The target is a TOBE domain-containing protein from Streptosporangiaceae.

Target sequence, possibly a single domain of the protein: MNHLPGLVSGDRVTVLGQTLPVEGQAPDTAQADVLVRPEAVLVTPDAEGDGIVMVSSFRGSTARLRVRLGDGTEVLADVPGHDSARFAPGTAVRIGLVERPVLVSARSETGAAAAVPEPDVV

Starting nanobody, numbered sequentially along the chain: QVQLVESGGGLVQAGGSLRLSCAASGRTSSISPMAWFRQAPGKEREFVAAVNKGGNEFYADSVKGRFTISRDNAKNTVFLQMNSLKPEDTAVYYCAAQVRPRSSDDPPPEYYWGQGTQVTVSS

Structure prediction before any mutation:
Amino acid sequence: MNHLPGLVSGDRVTVLGQTLPVEGQAPDTAQADVLVRPEAVLVTPDAEGDGIVMVSSFRGSTARLRVRLGDGTEVLADVPGHDSARFAPGTAVRIGLVERPVLVSARSETGAAAAVPEPDVV
Amino acid sequence: QVQLVESGGGLVQAGGSLRLSCAASGRTSSISPMAWFRQAPGKEREFVAAVNKGGNEFYADSVKGRFTISRDNAKNTVFLQMNSLKPEDTAVYYCAAQVRPRSSDDPPPEYYWGQGTQVTVSS
């Protein structure tokens, strides 16, 4: 599960430069953690993209990428395993999110929950 | 259509510094990230550092804090300042450039590679 910084305005949140509806009740605070599964991250090879693949872990039908953006944010993304050769470490990419409502939580104290290791959820 | 020429390698004692340079020529307007990779004997080529046109810098964990990548867009040249060198940094260092496709029908982006420059760090 990715915990990405987002800015809430009304019932929408802006995250990774994309504005998406908040699923359920939006928090009253402007700053929130946006919860995004690796499967909901879109990755495209793009020499002008602002992300670089740091790690690619083959998992069979999928490969999990750890992508670092120019601002230091790291994003986990799943791509089809047959596409893994397109995403070797050092590959420039563009990151997007699937257009659907996202869960948000109010940011707790400075960053402590933002990097929680993902257990098997679901 | 892109040629890359590395320079600046050599022999240095542990704790020393070297600066690598890589000049790109040919169809350089399509280059976005320029990068350094390295390959030690008996090991696979590994990513070291990259910098894109926007100036964002990316480093492998093993070199972060010791190496600095920089880029002169006007000269299409990338540099790697390597400080606090360790014997483990001994490798052939390759410059690489990723080229933007001409259109949406082009094949996925390809890397162009230099011939490599040897860096040897003695203990």

All structures and binding outcomes here come from a structure prediction model, and none has been measured in an assay.

## D105S in CDR3

The D105S mutation leaves predicted affinity essentially unchanged. Neither the aspartate nor the serine makes a lasting contact with the target, so this negative charge seems to matter little to the interface. The starting design remains the parent.

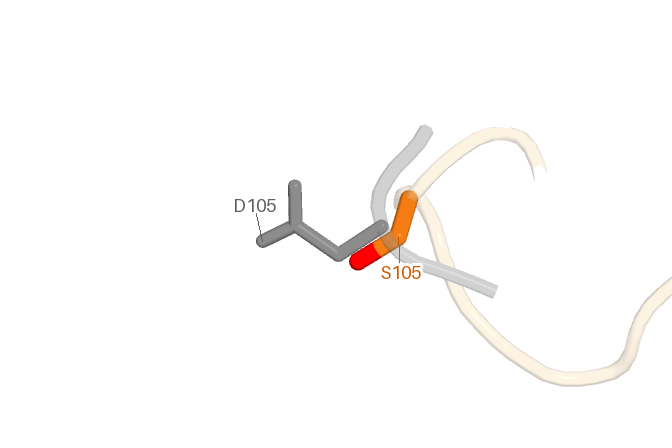
D105S, with no target residue near enough to draw; close-ups show the old side chain in gray, the new one in orange and target residues in blue. In every panel, a dashed line is a polar contact in that particular model; a bond that most other predictions lack is treated as absent in the text.

## F58L in CDR2

F58L is expected to reduce affinity sharply. In the parent, the phenylalanine rests against the target's I52, R68, L69 and G70, a patch where a flat ring can cover both hydrophobic side chains and backbone. With leucine, the model cannot place the nanobody reliably. Hydrophobicity alone is apparently not enough here, and F58 stays.

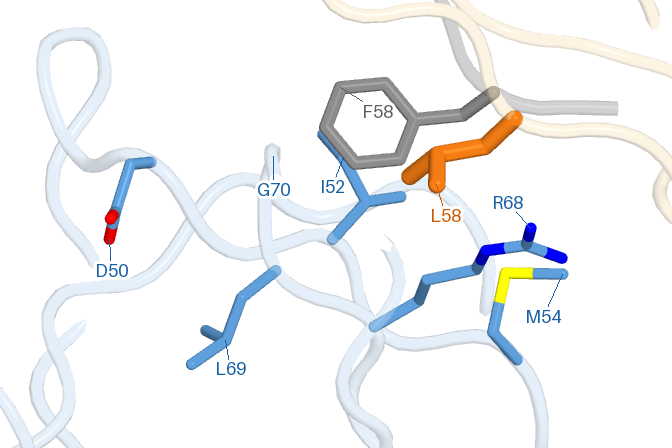
F58L beside the target's I52, M54, R68, L69 and G70.

## S32H/P108R/P109L in CDR1 and CDR3

Predicted binding is weaker for S32H/P108R/P109L. H32 touches the target's A47 and E48 but lacks the serine's hydrogen bond to the A47 backbone. R108, like the proline before it, only grazes the target's R86, and L109 shifts from the target's P45 to D46 and A47.

The nanobody's Q98 gains contacts with the target's G90 and T91, while its R100 loses a salt bridge to E48. The lost polar bonds or a CDR3 loosened by removing two prolines could be responsible, but the mutations cannot be judged separately. None is kept.

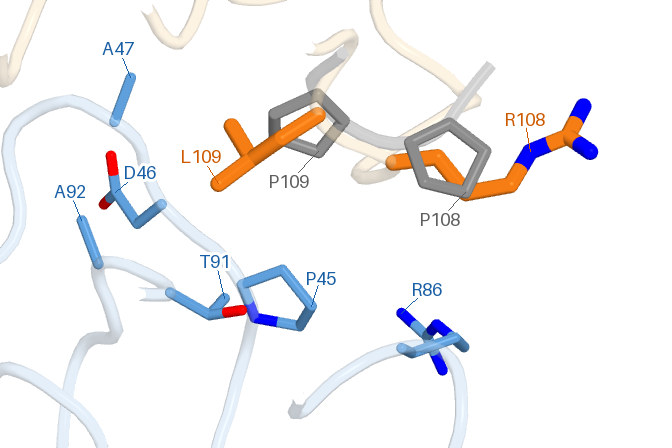
P108R and P109L, with target residues including P45, D46, A47 and R86.

## S32T in CDR1

With S32T, the model finds binding about as likely as before. Threonine retains a hydroxyl and the hydrogen bond to the target's A47 backbone, and it also reaches E48. Elsewhere, the nanobody's D61 pairs with the target's R66 and its P109 meets D46 and A47, while its P33 loses touch with A92. These shifts bring no net benefit, so the parent is unchanged.

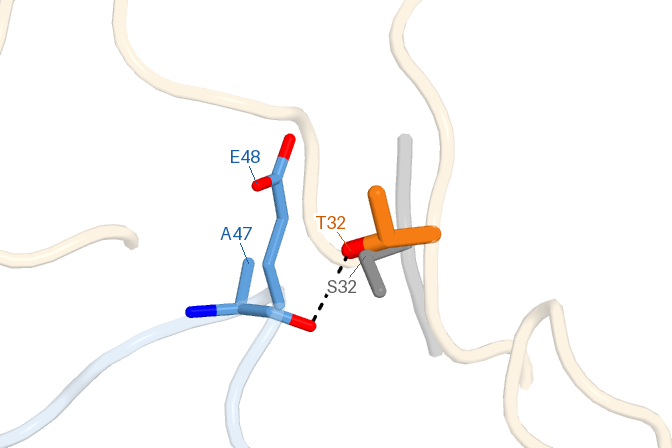
S32T next to the target's A47 and E48.

## R100Y in CDR3

Predicted affinity decreases steeply with R100Y. The parent's arginine lies against the target's E48 and forms a salt bridge with it. Tyrosine is bulky but uncharged, and the variant has no dependable binding geometry. A long, positive side chain probably suits this acidic target loop much better, and R100 is retained.

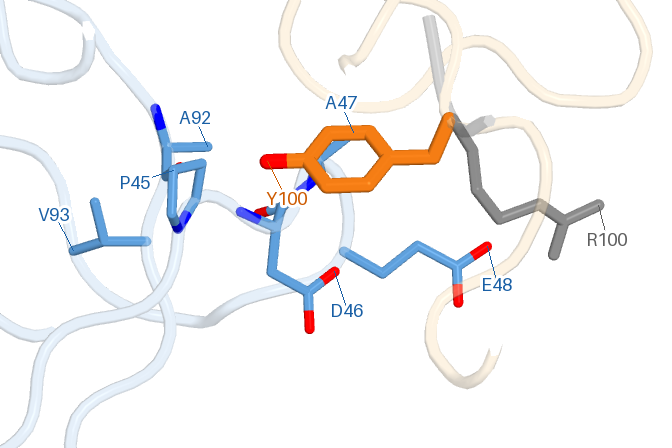
R100Y laid onto the parent's pose, near the target's D46, A47 and E48.

## F58V in CDR2

F58V is predicted to diminish binding, though less severely than F58L. Again the model is unsure where the nanobody sits. Valine is probably too short to span the target surface from I52 to G70 as the ring does, but the contacts do not explain why it fares better than leucine. The variant is dropped.

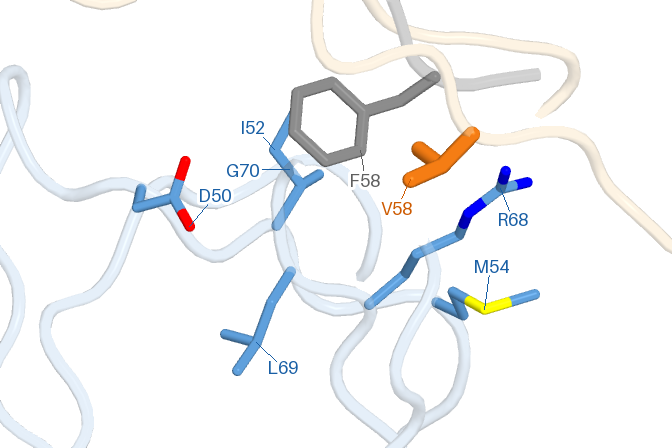
F58V facing the target's I52, M54, R68, L69 and G70.

## Y111F in CDR3

Y111F is expected to enhance affinity. The tyrosine hydrogen-bonds to the target backbone at G90 and T91, whereas phenylalanine, lacking the hydroxyl, simply leans against T91. The salt bridge from the nanobody's D61 to the target's R66 also appears.

Giving up hydrogen bonds need not be costly, because a hydroxyl must shed water to form them at an interface. The plain ring may also settle more comfortably here. This variant becomes the parent.

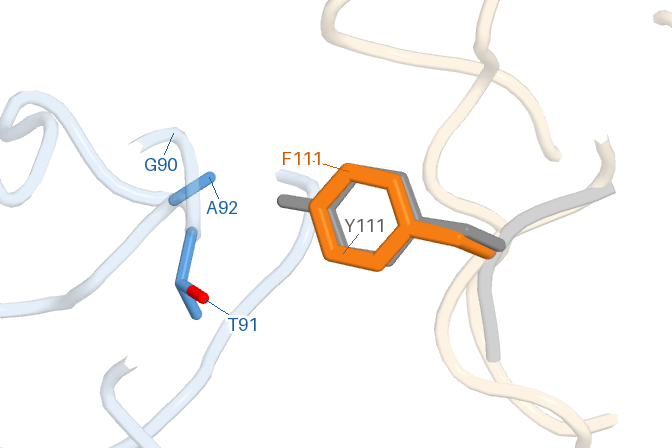
Y111F alongside the target's G90, T91 and A92.

## P33S in CDR1

By the model, the P33S variant is far less likely to bind. Proline fits against the target's A47 and A92, while serine only brushes A92. The nanobody's K53 gains a salt bridge to the target's E48 and its F111 reaches G90, but the D61 bridge to the target's R66 disappears.

Proline plausibly both supplies a nonpolar surface for the two alanines and holds CDR1 in shape. A small, polar serine does neither well, so P33 remains.

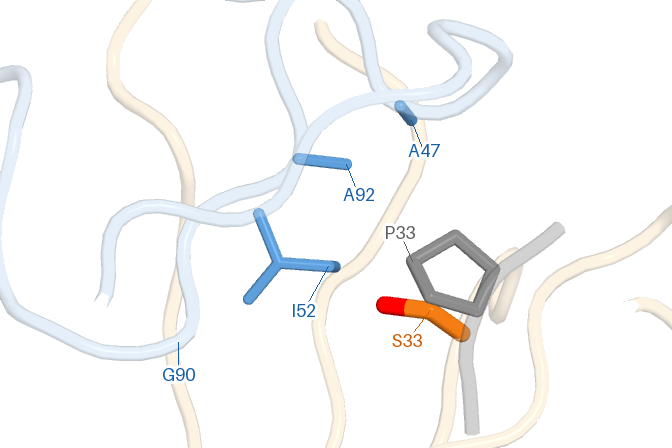
P33S among the target's A47, I52, G90 and A92.

## F111L in CDR3

F111L makes predicted binding much weaker. The parent's ring lies on the target's T91, and with leucine in its place the model finds no convincing arrangement for the complex. Since tyrosine and phenylalanine both support a defined interface, the position appears to need an aromatic ring's reach or flat shape. F111 is kept.

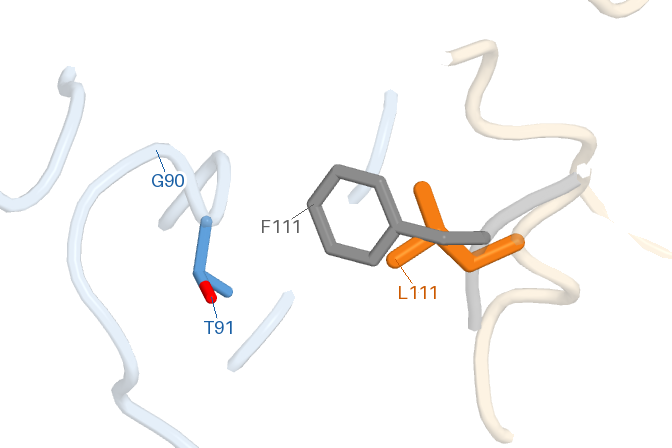
F111L overlaid on the parent's pose, by the target's G90 and T91.

## Y59F/R100Y/F111L in CDR2 and CDR3

The combination Y59F/R100Y/F111L is predicted to diminish binding greatly. In the parent, Y59 hydrogen-bonds through its backbone to the target's R68, R100 pairs with E48, and F111 contacts T91. The variant's placement is too uncertain to read new contacts from.

R100Y and F111L have each caused a large predicted loss separately, so this says little about Y59F beyond its failure to rescue them. The parent stands.

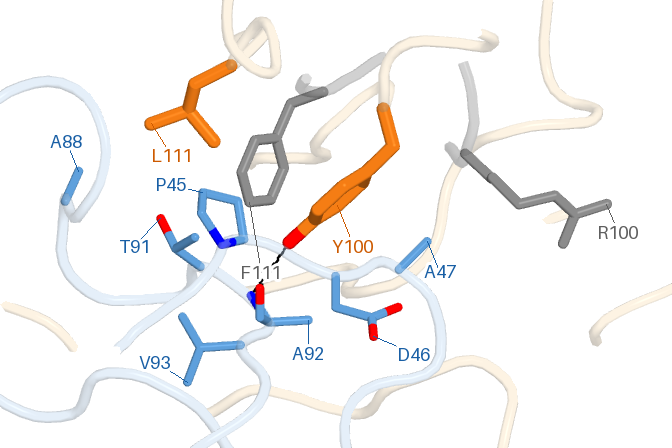
R100Y and F111L, with target residues including P45, A47, T91 and A92.

## S32K/N52Y/Y59W in CDR1 and CDR2

For S32K/N52Y/Y59W, predicted affinity decreases substantially. K32 trades the hydrogen bond to the target's A47 backbone for a salt bridge with E48. The nanobody's N52 hardly reaches the target's G49, but Y52 lies against G49, I52 and A92 and hydrogen-bonds to the G51 backbone. W59 loses the backbone hydrogen bond to the target's R68 and only skims that residue and M54.

Much of this looks favorable, so the contacts do not readily explain the drop. Three larger side chains may strain the loops, but no single one can be blamed. All three are discarded.

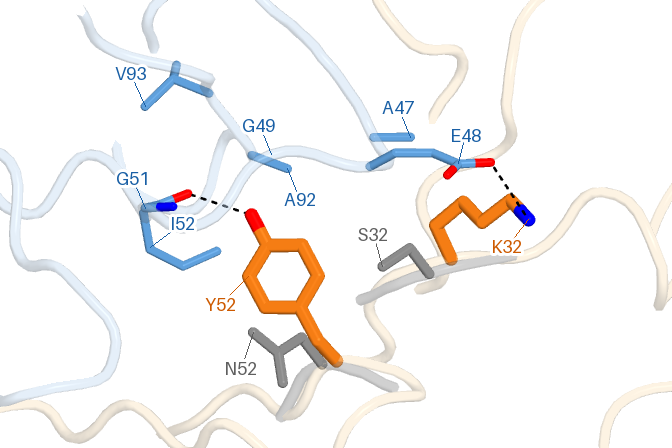
S32K and N52Y near the target's A47, E48, G49, G51, I52 and A92.

## F58I in CDR2

A large drop in predicted affinity follows F58I. As with leucine and valine, the model cannot settle on a bound position once the ring over the target's I52, R68, L69 and G70 is gone. All three branched aliphatic replacements fall short, which suggests that this patch favors a broad aromatic face. The parent keeps F58.

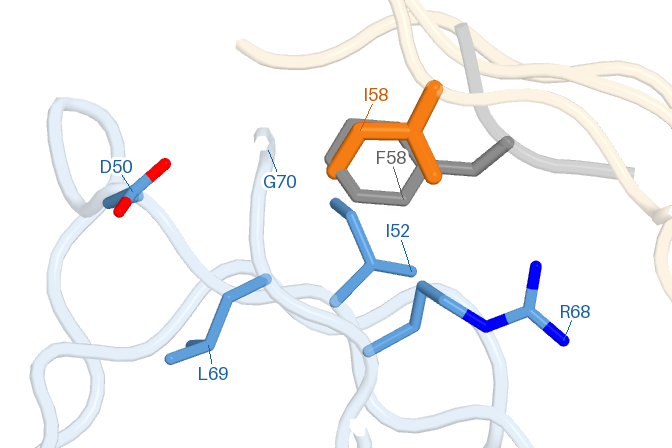
F58I opposite the target's I52, R68, L69 and G70.

## S32G in CDR1

S32G is predicted to boost binding. Glycine gives up the serine's hydrogen bond to the target's A47 backbone and its contact with E48, leaving only a faint touch on A47. Meanwhile, the nanobody's P33 gains contact with the target's I52, and its P109 with R86.

Removing the side chain may give CDR1 the room or flexibility to seat P33 better. That would fit the lack of benefit from threonine and from the combinations containing histidine or lysine. S32G joins Y111F in the new parent.

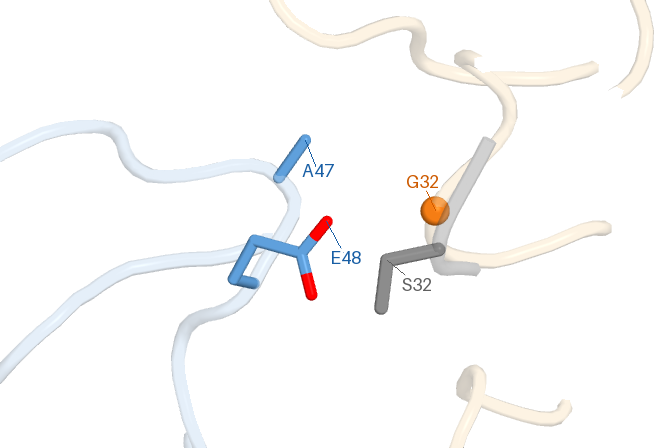
S32G close to the target's A47 and E48.

## G54N in CDR2

G54N has no appreciable effect on predicted binding. Neither glycine nor asparagine at this nanobody position stays in contact with the target. The loop seems to accept a side chain without profiting from it, and the mutation is not adopted on its own.

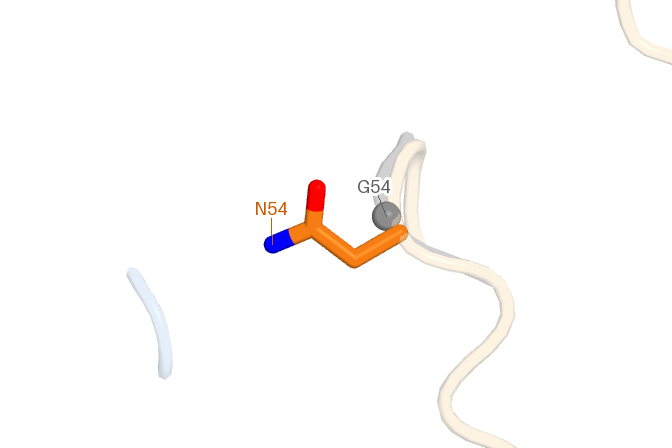
G54N, with no target residue within drawing range.

## G54N/Y59V/P108D in CDR2 and CDR3

Predicted affinity increases with G54N/Y59V/P108D. The nanobody's N54 again stays clear of the target, and V59 makes only the marginal contacts with the target's M54 and R68 that the tyrosine makes in this parent. D108 forms a salt bridge with the target's R86, which the proline merely grazes. An unfavorable approach between the nanobody's K64 and the target's R68, both positive, also disappears.

Better charge matching is a plausible explanation, especially as G54N alone makes no difference. Still, neither Y59V nor P108D is tested alone, so the gain belongs to the set. All three are carried forward.

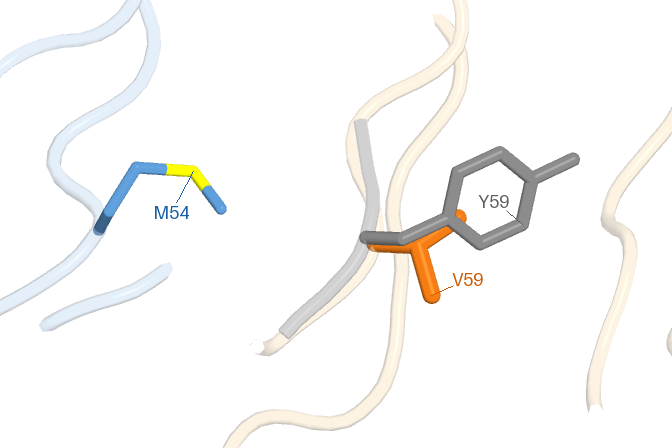
Y59V near the target's M54.

## N52Y in CDR2

N52Y by itself leaves predicted binding about level with the parent's. The asparagine only skims the target's G49 and D50, while tyrosine covers the stretch from G49 to I52, touches A92 and hydrogen-bonds to the G51 backbone. The nanobody's F47 and A50 also reach the target's I52.

In exchange, the nanobody's P33 loses the target's I52, K53 loses its salt bridge to E48, F58 loses M54, and K64 again sits near R68. The tyrosine seems to redistribute contacts without improving the overall fit, and it is not kept.

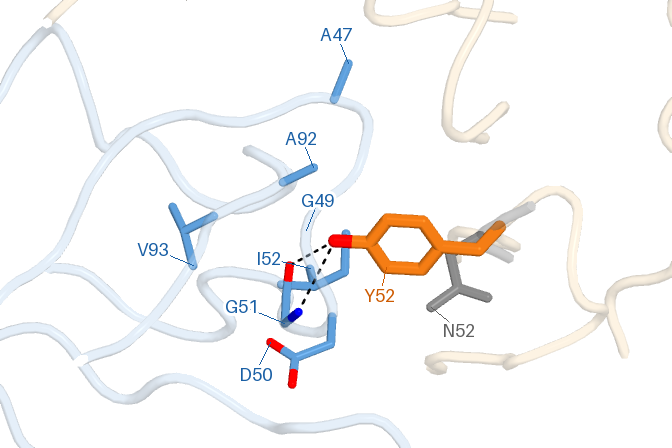
N52Y against the target's G49, D50, G51, I52 and A92.

## What the target wants

The best design carries S32G/G54N/Y59V/P108D/Y111F. Its predicted binding is much stronger than the starting nanobody's, and the model is confident about its interface.

Final sequence: QVQLVESGGGLVQAGGSLRLSCAASGRTSSIGPMAWFRQAPGKEREFVAAVNKNGNEFVADSVKGRFTISRDNAKNTVFLQMNSLKPEDTAVYYCAAQVRPRSSDDPDPEFYWGQGTQVTVSS

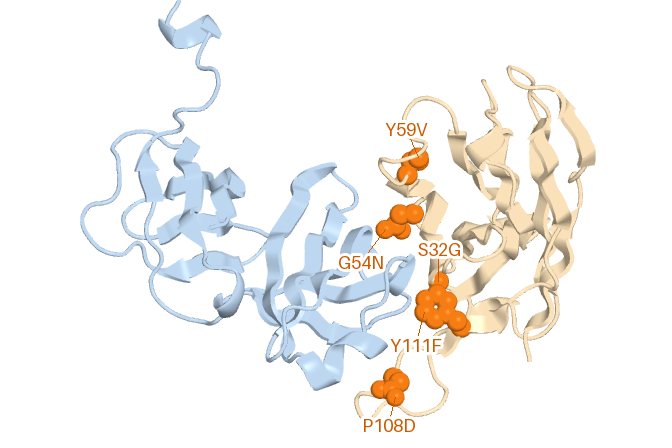
The whole final complex, with the target in pale blue, the nanobody in pale orange and side chains that differ from the start as orange spheres.

The predictions favor a nonpolar center built from rings. The nanobody's F58 covers the target's I52, M54 and R68 to G70, its F111 rests on T91, and its P33 meets A47, I52 and A92. Glycine is the preferred residue tried at position 32, just before that proline. Support comes from framework residues F37 and F47 around the target's P89, from Q98 bonding to the A92 backbone, and from P109 against P45, R86 and T91.

Around this center, the modelled interface pairs opposite charges. The nanobody's R100 and K53 meet the target's E48, its D61 meets R66 and R68, and its D108 meets R86. Of these, only R100 is tested by a single mutation. Nanobody positions 54 and 105 tolerate the changes tried, and position 59 accepts valine in combination.

The predictions argue against branched aliphatic residues at nanobody position 58, leucine at 111, serine at 33 and replacing the charge of R100 with tyrosine. Enlarging several loop residues together also fares poorly. On this target, they favor preserving the fit of the rings and matching the surrounding charges over simply adding contacts.